# Tuning an antibody against the sulfur carrier protein CysO

The antibody in this design covers a patch of strands on CysO, a sulfur carrier protein from Planctomycetia. Hydrophobic side chains lie across the strands, and the loops and helices around them add polar and charged groups. All structures and outcomes described here are computed predictions about the interface, and none is measured.

The target sequence: MNLVIPTALRKHCDGRKQIELTASTVGDALEGIAKDYPELHAALIGPDGDVASHINLFVNDQNVRDLSGLQTVAGERDELLIVSALAGG

The starting antibody Fv: VH: EVQLVESGGGLVQPGGSLRLSCAASGFPLSDSIFHWVRQAPGKGLEWVAYIITDNDYTSYADSVKGRFTISADTSKNTAYLQMNSLRAEDTAVYYCARGKAIYDDSSGYGLLGAFAYWGQGTLVTVSS VL: DIQMTQSPSSLSASVGDRVTITCRASQSIRYSLAWYQQKPGKAPKLLIYSFNKLQSGVPSRFSGSRSGTDFTLTISSLQPEDFATYYCQQVVSLRTTFGQGTKVEIK

Structure prediction before any mutation:
Amino acid sequence: MNLVIPTALRKHCDGRKQIELTASTVGDALEGIAKDYPELHAALIGPDGDVASHINLFVNDQNVRDLSGLQTVAGERDELLIVSALAGG
Amino acid sequence: EVQLVESGGGLVQPGGSLRLSCAASGFPLSDSIFHWVRQAPGKGLEWVAYIITDNDYTSYADSVKGRFTISADTSKNTAYLQMNSLRAEDTAVYYCARGKAIYDDSSGYGLLGAFAYWGQGTLVTVSS
Amino acid sequence: DIQMTQSPSSLSASVGDRVTITCRASQSIRYSLAWYQQKPGKAPKLLIYSFNKLQSGVPSRFSGSRSGTDFTLTISSLQPEDFATYYCQQVVSLRTTFGQGTKVEIK
């Protein structure tokens, strides 16, 4: 699966626009970045272990909060889109 | 102030092509999720397409997939809808629209597609 | 895609009446619903977002409520300027969808 990184967060992953990951769920994909990009992981996952309140994650156009959250199934050909709330107004 | 202005509508024959423009002002397009919504005469609102301008990710309604292409030129602060292989059922007023704020930190939902900003629309008529 | 079923398709009411419009989502959208007003020849105008929050400049006679997947727009005292068509919209998905619309006619 391909994690698409918004511009505001690329400072946490060496300027990468995308990170390729192997995982079966959204949560497993995000845990896969924690070793290499701990600051990116901390920006995406809030203190309660869920998606941070100002972050939207989309699997194929749908917000994971309206699916199974971090347990949402995502395959090799899916894209995880990260949209940060800081782009308002 | 935020403004959206559509242009490029007109009369076109079936099978023809047309390119719509949406000029944005009062906000940078580079930080936007941008939508096209259409309304056939006497009918309701139908979402057409969106683009996430930061990464050029796009999605389309099934009724237009393969025929329409949404794009953005952030240097001109303008979004586009290229419409090919036009059909009579594509006859509509076409609006560009943008959400209010991306995220409400208290609720976590509901702002990305709640369109606080609309253009005035441009009419596309597909007729022989 | 998520379907939004709006009812009634039209209604007639007098100035001062309480008007309710209902919208049902085909699946859970939690709180991610918006309401729009559209007058003839104009772009839609956002009334309510996050199911019950009034957009700036919208009169307080407009309100929204939710019961599960059923959402209601209420106009507590209909005014002559409220003649319009009203749309609900799910915004949980970027592939957003609208209800079919409700035309409100003033008698």

Numbering runs sequentially along each chain rather than following an antibody scheme. Binder residues are marked VH or VL, and unmarked residues belong to CysO. The target patch includes V4, P6, F58, L81 and V83, with acidic D61, D66 and E79 nearby. Each step makes one or more swaps in the incumbent, the best design so far.

1. What happens with VH Y109D in CDR-H3 and VL L94N in CDR-L3? The design ranks far worse. In the incumbent, VH Y109 rests against R65, while VL L94 sits on F58 and shares a backbone hydrogen bond with D61. The variant has no reliable pose, so we can only infer that these small polar side chains give up useful packing.

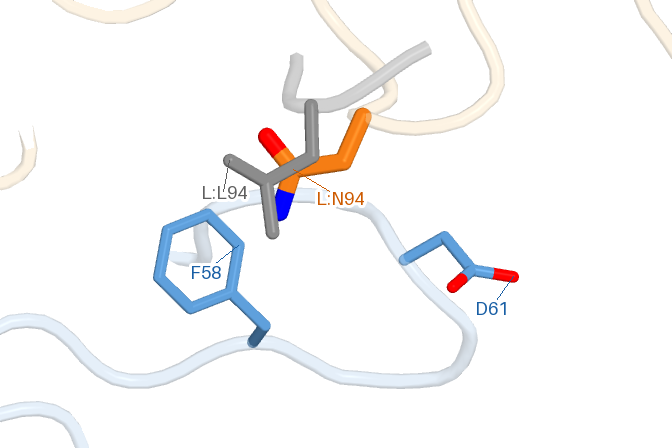
VL L94N beside F58 and D61, with the old side chain gray, the new one orange and target residues blue. Only one of the repeated predictions is pictured each time, with dashes for its possible hydrogen bonds; the description keeps to bonds found in a majority of the models.

2. How do VH Y109Q and VL L94Y fare? They underperform in silico. The same contacts with R65 and F58 are at stake, and again the model cannot place the antibody with confidence. Glutamine lacks tyrosine's flat face, and a ring may fit poorly where leucine sat, but either swap could be responsible.

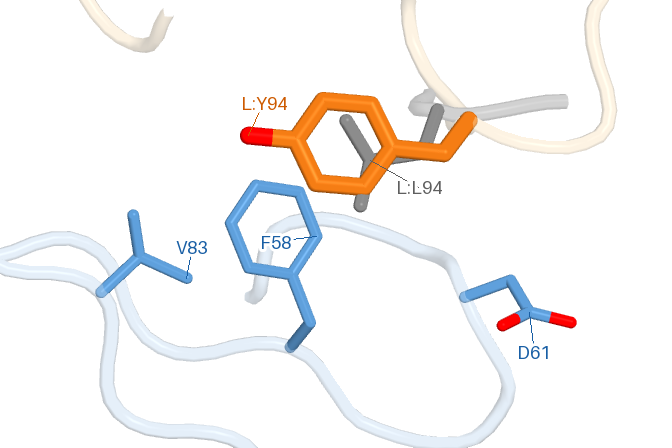
VL L94Y with target residues F58, D61 and V83.

3. What about VH D54W in CDR-H2 with VL R30K in CDR-L1? The predicted effect is negative. VH D54 lies against P6, hydrogen bonds to T7 and forms a salt bridge with R10, while VL R30 bonds to the backbone of R65. Tryptophan may be too bulky for aspartate's polar niche, although the uncertain pose and the second swap leave that open.

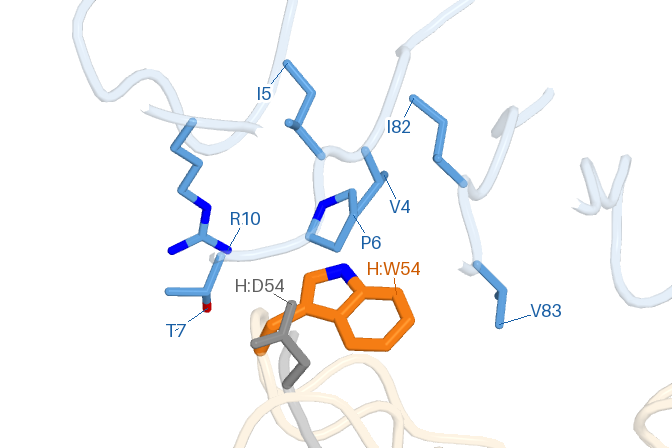
VH D54W among target residues including P6, T7 and R10.

4. Does VH Y50R/G108Y change the ranking? It stays about the same, and the incumbent remains. In CDR-H2, arginine trades tyrosine's hydrogen bond and packing with D61 for a salt bridge to it. The new CDR-H3 tyrosine only grazes S53 and N56. Elsewhere, VH Y57 gains a hydrogen bond to E79, but VH N55 leaves V4 and VH Y103 leaves H54, so gains and losses may cancel.

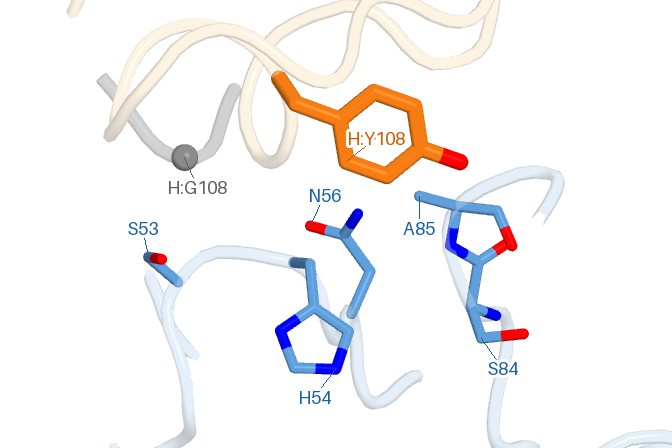
VH G108Y near S53, H54 and N56, with the old binder laid onto the new pose.

5. What comes of VH D105G/G108D, which moves an aspartate along CDR-H3? The predicted effect is neutral, and neither swap is kept. VH D105 only brushes S53 beforehand, and neither new residue holds a steady contact. These positions seem to contribute little to the interface.

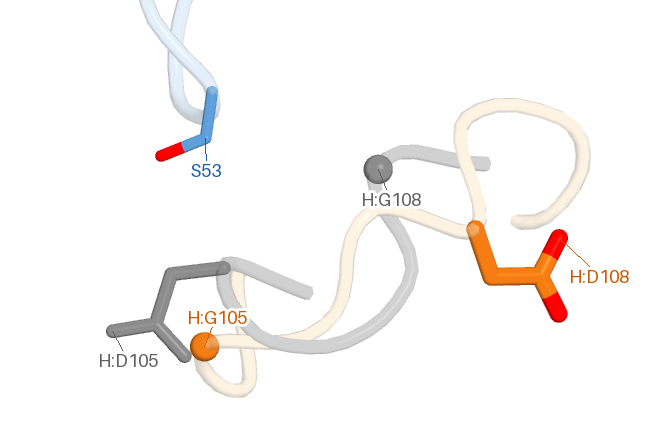
VH D105G/G108D with target residue S53.

6. Where does VH D54T/R98F land? It ranks about level with the incumbent, which stays. Threonine keeps the packing on P6 and bonds to T7 through its backbone, but the salt bridge with R10 is gone. At the base of CDR-H3, the other swap exchanges a glancing contact with G89 for one with L86. The salt bridge appears dispensable when a small residue still fits against P6 and T7.

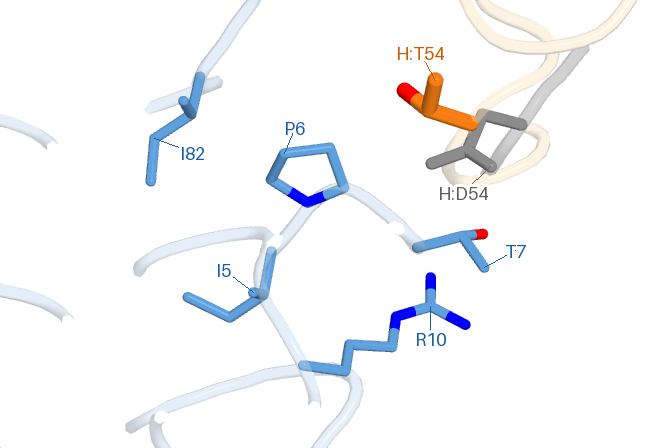
VH D54T next to P6, T7 and R10.

7. What is the effect of VH D31A in CDR-H1 with VL L94E? By the model, this variant is far less likely to bind. VH D31 has no steady contact to lose, which directs suspicion at VL L94E. Glutamate would put a negative charge beside hydrophobic F58 and acidic D61, though there is no trustworthy pose to confirm it.

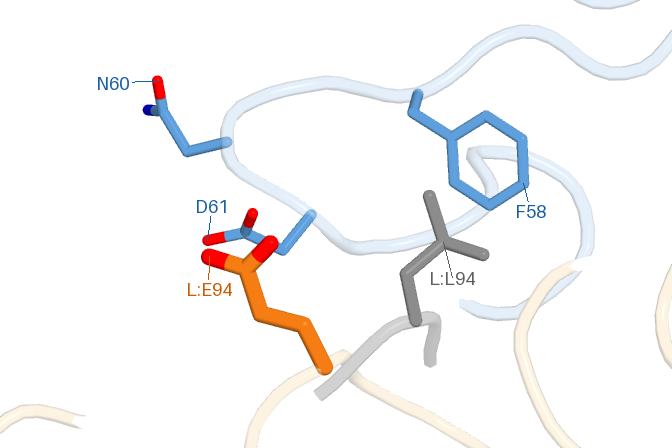
VL L94E near F58, N60 and D61, with the variant laid onto the earlier design's pose.

8. And VL L94R on its own? The ranking hardly moves, so leucine stays. Arginine preserves the F58 packing and the backbone bond with D61, and it adds packing on L81, a hydrogen bond to the N60 backbone and a salt bridge with D61. Meanwhile, VH A101 gains a backbone bond with A87, and VH Y103 loses A85. Arginine's long hydrocarbon stem plausibly stands in for leucine, but the contacts don't explain why the extra bonds bring no gain.

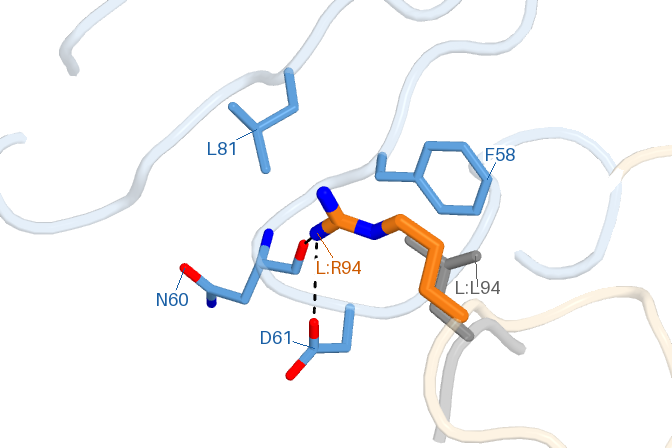
VL L94R with F58, N60, D61 and L81.

9. How does VL I29E/R95Y compare? It ranks worse and yields no dependable pose. In the incumbent, VL R95 of CDR-L3 lies against D61, so tyrosine removes a positive charge next to an acid. VL I29 has no steady target contact, but a charge there could disturb the shape of CDR-L1. The two possibilities cannot be separated.

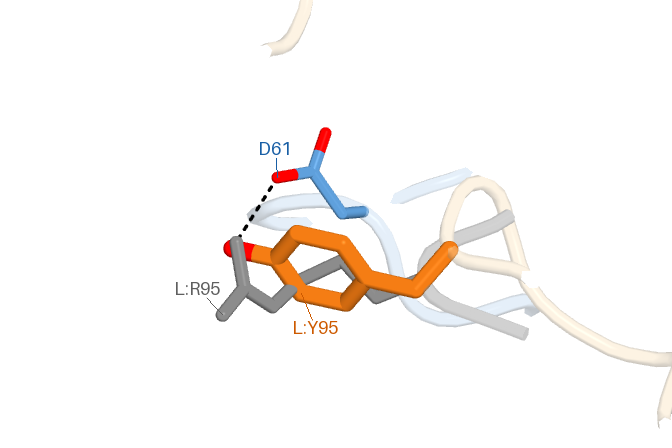
VL R95Y beside target residue D61.

10. What does VH Y57R/Y103N do? It outperforms the starting design in silico and becomes the incumbent. In CDR-H2, arginine keeps tyrosine's packing on L81 and adds a salt bridge with E79. In CDR-H3, asparagine gives up packing on S53, H54 and A85 and merely skims G88. VL R30 also gains a bond to the L67 backbone, while VH N55 loses V4. The salt bridge is an appealing explanation, but neither swap is tested alone.

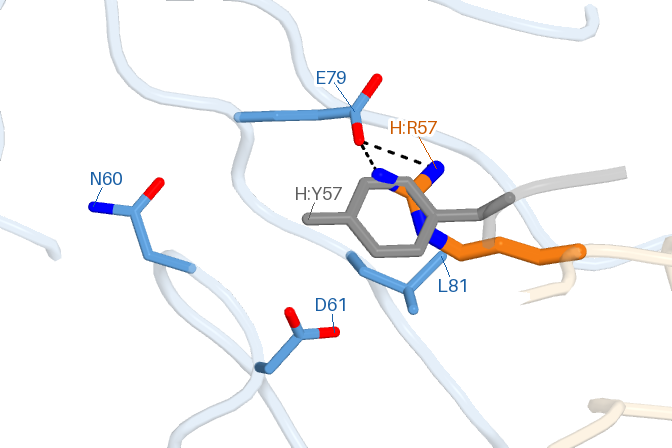
VH Y57R with N60, D61, E79 and L81.

11. What follows from adding VH L112D and VL R30K? The design is less likely to bind, by the model, and both swaps are dropped. VH L112 in CDR-H3 rests on N56 and F58, whereas aspartate finds no steady partner. The VL lysine keeps the bond to the L67 backbone and adds packing on D66. Lost hydrophobic cover over F58 looks like the more probable cause.

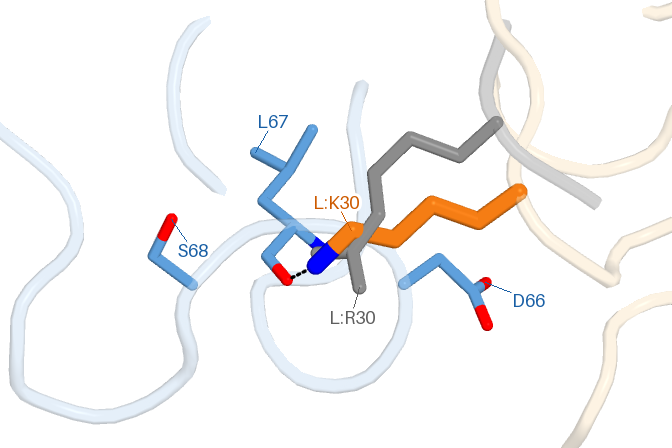
VL R30K alongside D66, L67 and S68.

12. How does the model judge VH G110Y with VL V92F? The pair ranks better, and both swaps join the incumbent. VL V92 in CDR-L3 makes only light contact with D61, Q62, N63 and D66, while phenylalanine settles against Q62, D66 and L67. In CDR-H3, glycine's backbone bond to D66 gives way to tyrosine packing on S53. VH D54 gains packing on T7 and VH N55 regains V4, though VH I52 loses L81. Together, the rings may fill space the smaller residues left open.

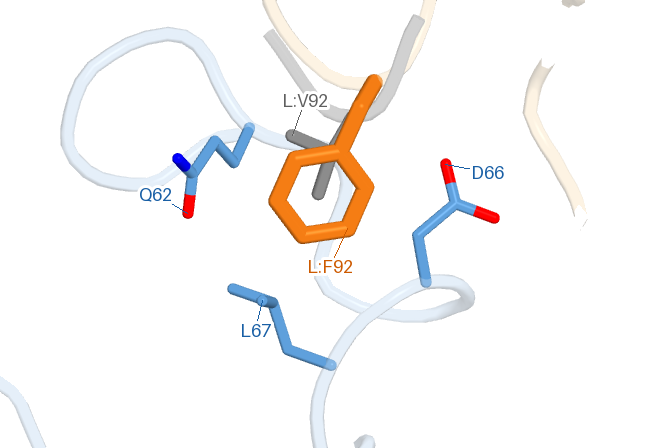
VL V92F with Q62, D66 and L67.

13. Does the single CDR-H2 swap VH N55L matter? Its predicted effect is positive, and it is carried forward. Asparagine touches only V4, whereas leucine nestles among V4, P6 and L81, and VH R57 now reaches V4 too. Here the gain belongs to one swap. The likely reason is that a nonpolar side chain suits this hydrophobic cluster better than an amide of similar size.

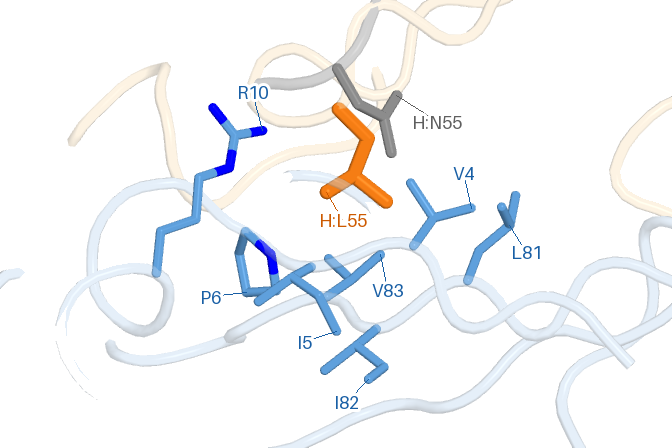
VH N55L among target residues including V4, P6 and L81.

14. What about VL R30K by itself? It performs about the same in silico, so arginine stays. Arginine bonds to the backbones of D66 and L67, lysine only to that of D66, and VH I52 slips off V83. This tolerance suggests that the VH swaps drive the losses in steps 3 and 11, although those steps start from different incumbents.

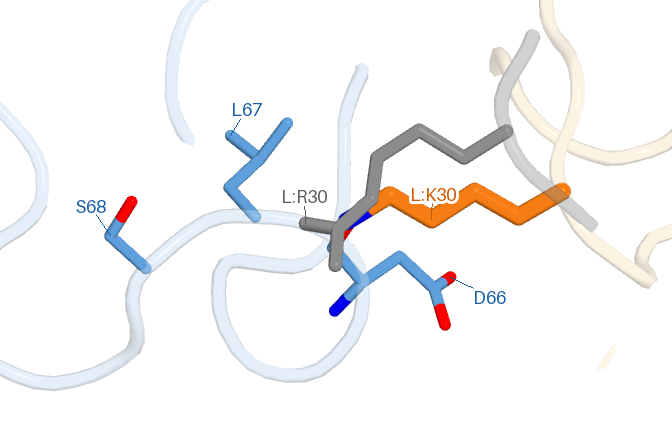
VL R30K near D66, L67 and S68.

15. Where does VH Y50Q/Y110L leave the design? It ranks far worse, and the incumbent holds. Glutamine loses the hydrogen bond and packing that VH Y50 makes with D61. VH Y110, which by now leans on R65, gives way to a leucine that contacts H54, A85 and A87 and bonds to N56 through its backbone. The pose shifts: VL R30 gains packing on D66, but VH I33 leaves F58 and VH L111 loses its N56 bond and A85 packing. Losing an anchor on D61 may contribute, though either swap could cause the shift.

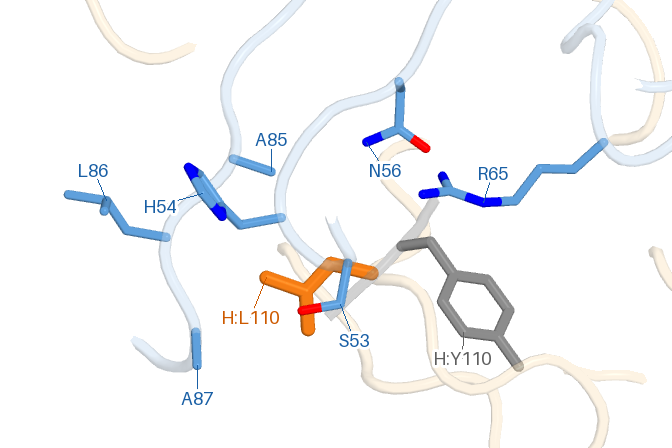
VH Y110L with target residues including H54, N56, R65, A85 and A87.

The best design is the incumbent from step 13, which carries VH N55L/Y57R/Y103N/G110Y and VL V92F. It ranks far better than the start, and its interface is predicted with confidence.

Its sequence: VH: EVQLVESGGGLVQPGGSLRLSCAASGFPLSDSIFHWVRQAPGKGLEWVAYIITDLDRTSYADSVKGRFTISADTSKNTAYLQMNSLRAEDTAVYYCARGKAINDDSSGYYLLGAFAYWGQGTLVTVSS VL: DIQMTQSPSSLSASVGDRVTITCRASQSIRYSLAWYQQKPGKAPKLLIYSFNKLQSGVPSRFSGSRSGTDFTLTISSLQPEDFATYYCQQVFSLRTTFGQGTKVEIK

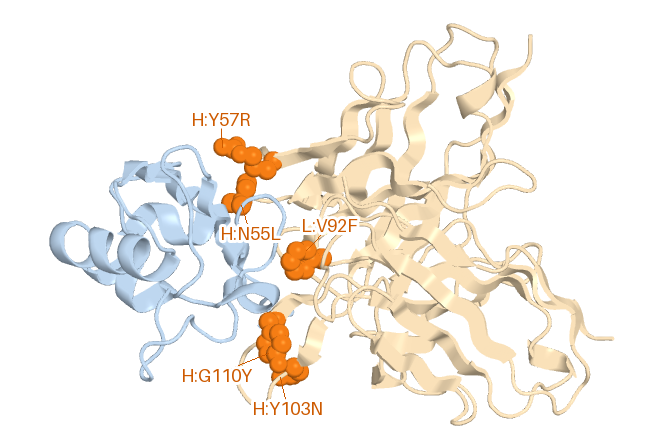
The final complex, with CysO pale blue, the antibody pale orange and side chains that differ from the start as orange spheres.

Against CysO, the predictions favor nonpolar cover over the strands. Leucine at VH 55 meets V4, P6 and L81, VH I52 covers V83, and VH I33 and VL L94 share F58, with arginine also tolerated at VL 94. Around that patch, they favor arginine at VH 57 facing E79 and aromatic rings at VL 92 and VH 110, though these arrive in paired swaps. CDR-H3 completes the interface through VH Y109 on L86 and A87 and VH L111 on N56 and A85.

The predictions also favor keeping partners for D61, namely tyrosine or arginine at VH 50 and arginine at VL 95. A small polar residue suits VH 54 beside P6 and T7, and either arginine or lysine serves at VL 30. The warnings come from paired swaps and are less certain: avoid acids near F58 at VL 94 and VH 112, asparagine or tyrosine at VL 94, a bulky ring at VH 54, smaller polar replacements for VH Y109, and swaps that take a partner away from D61.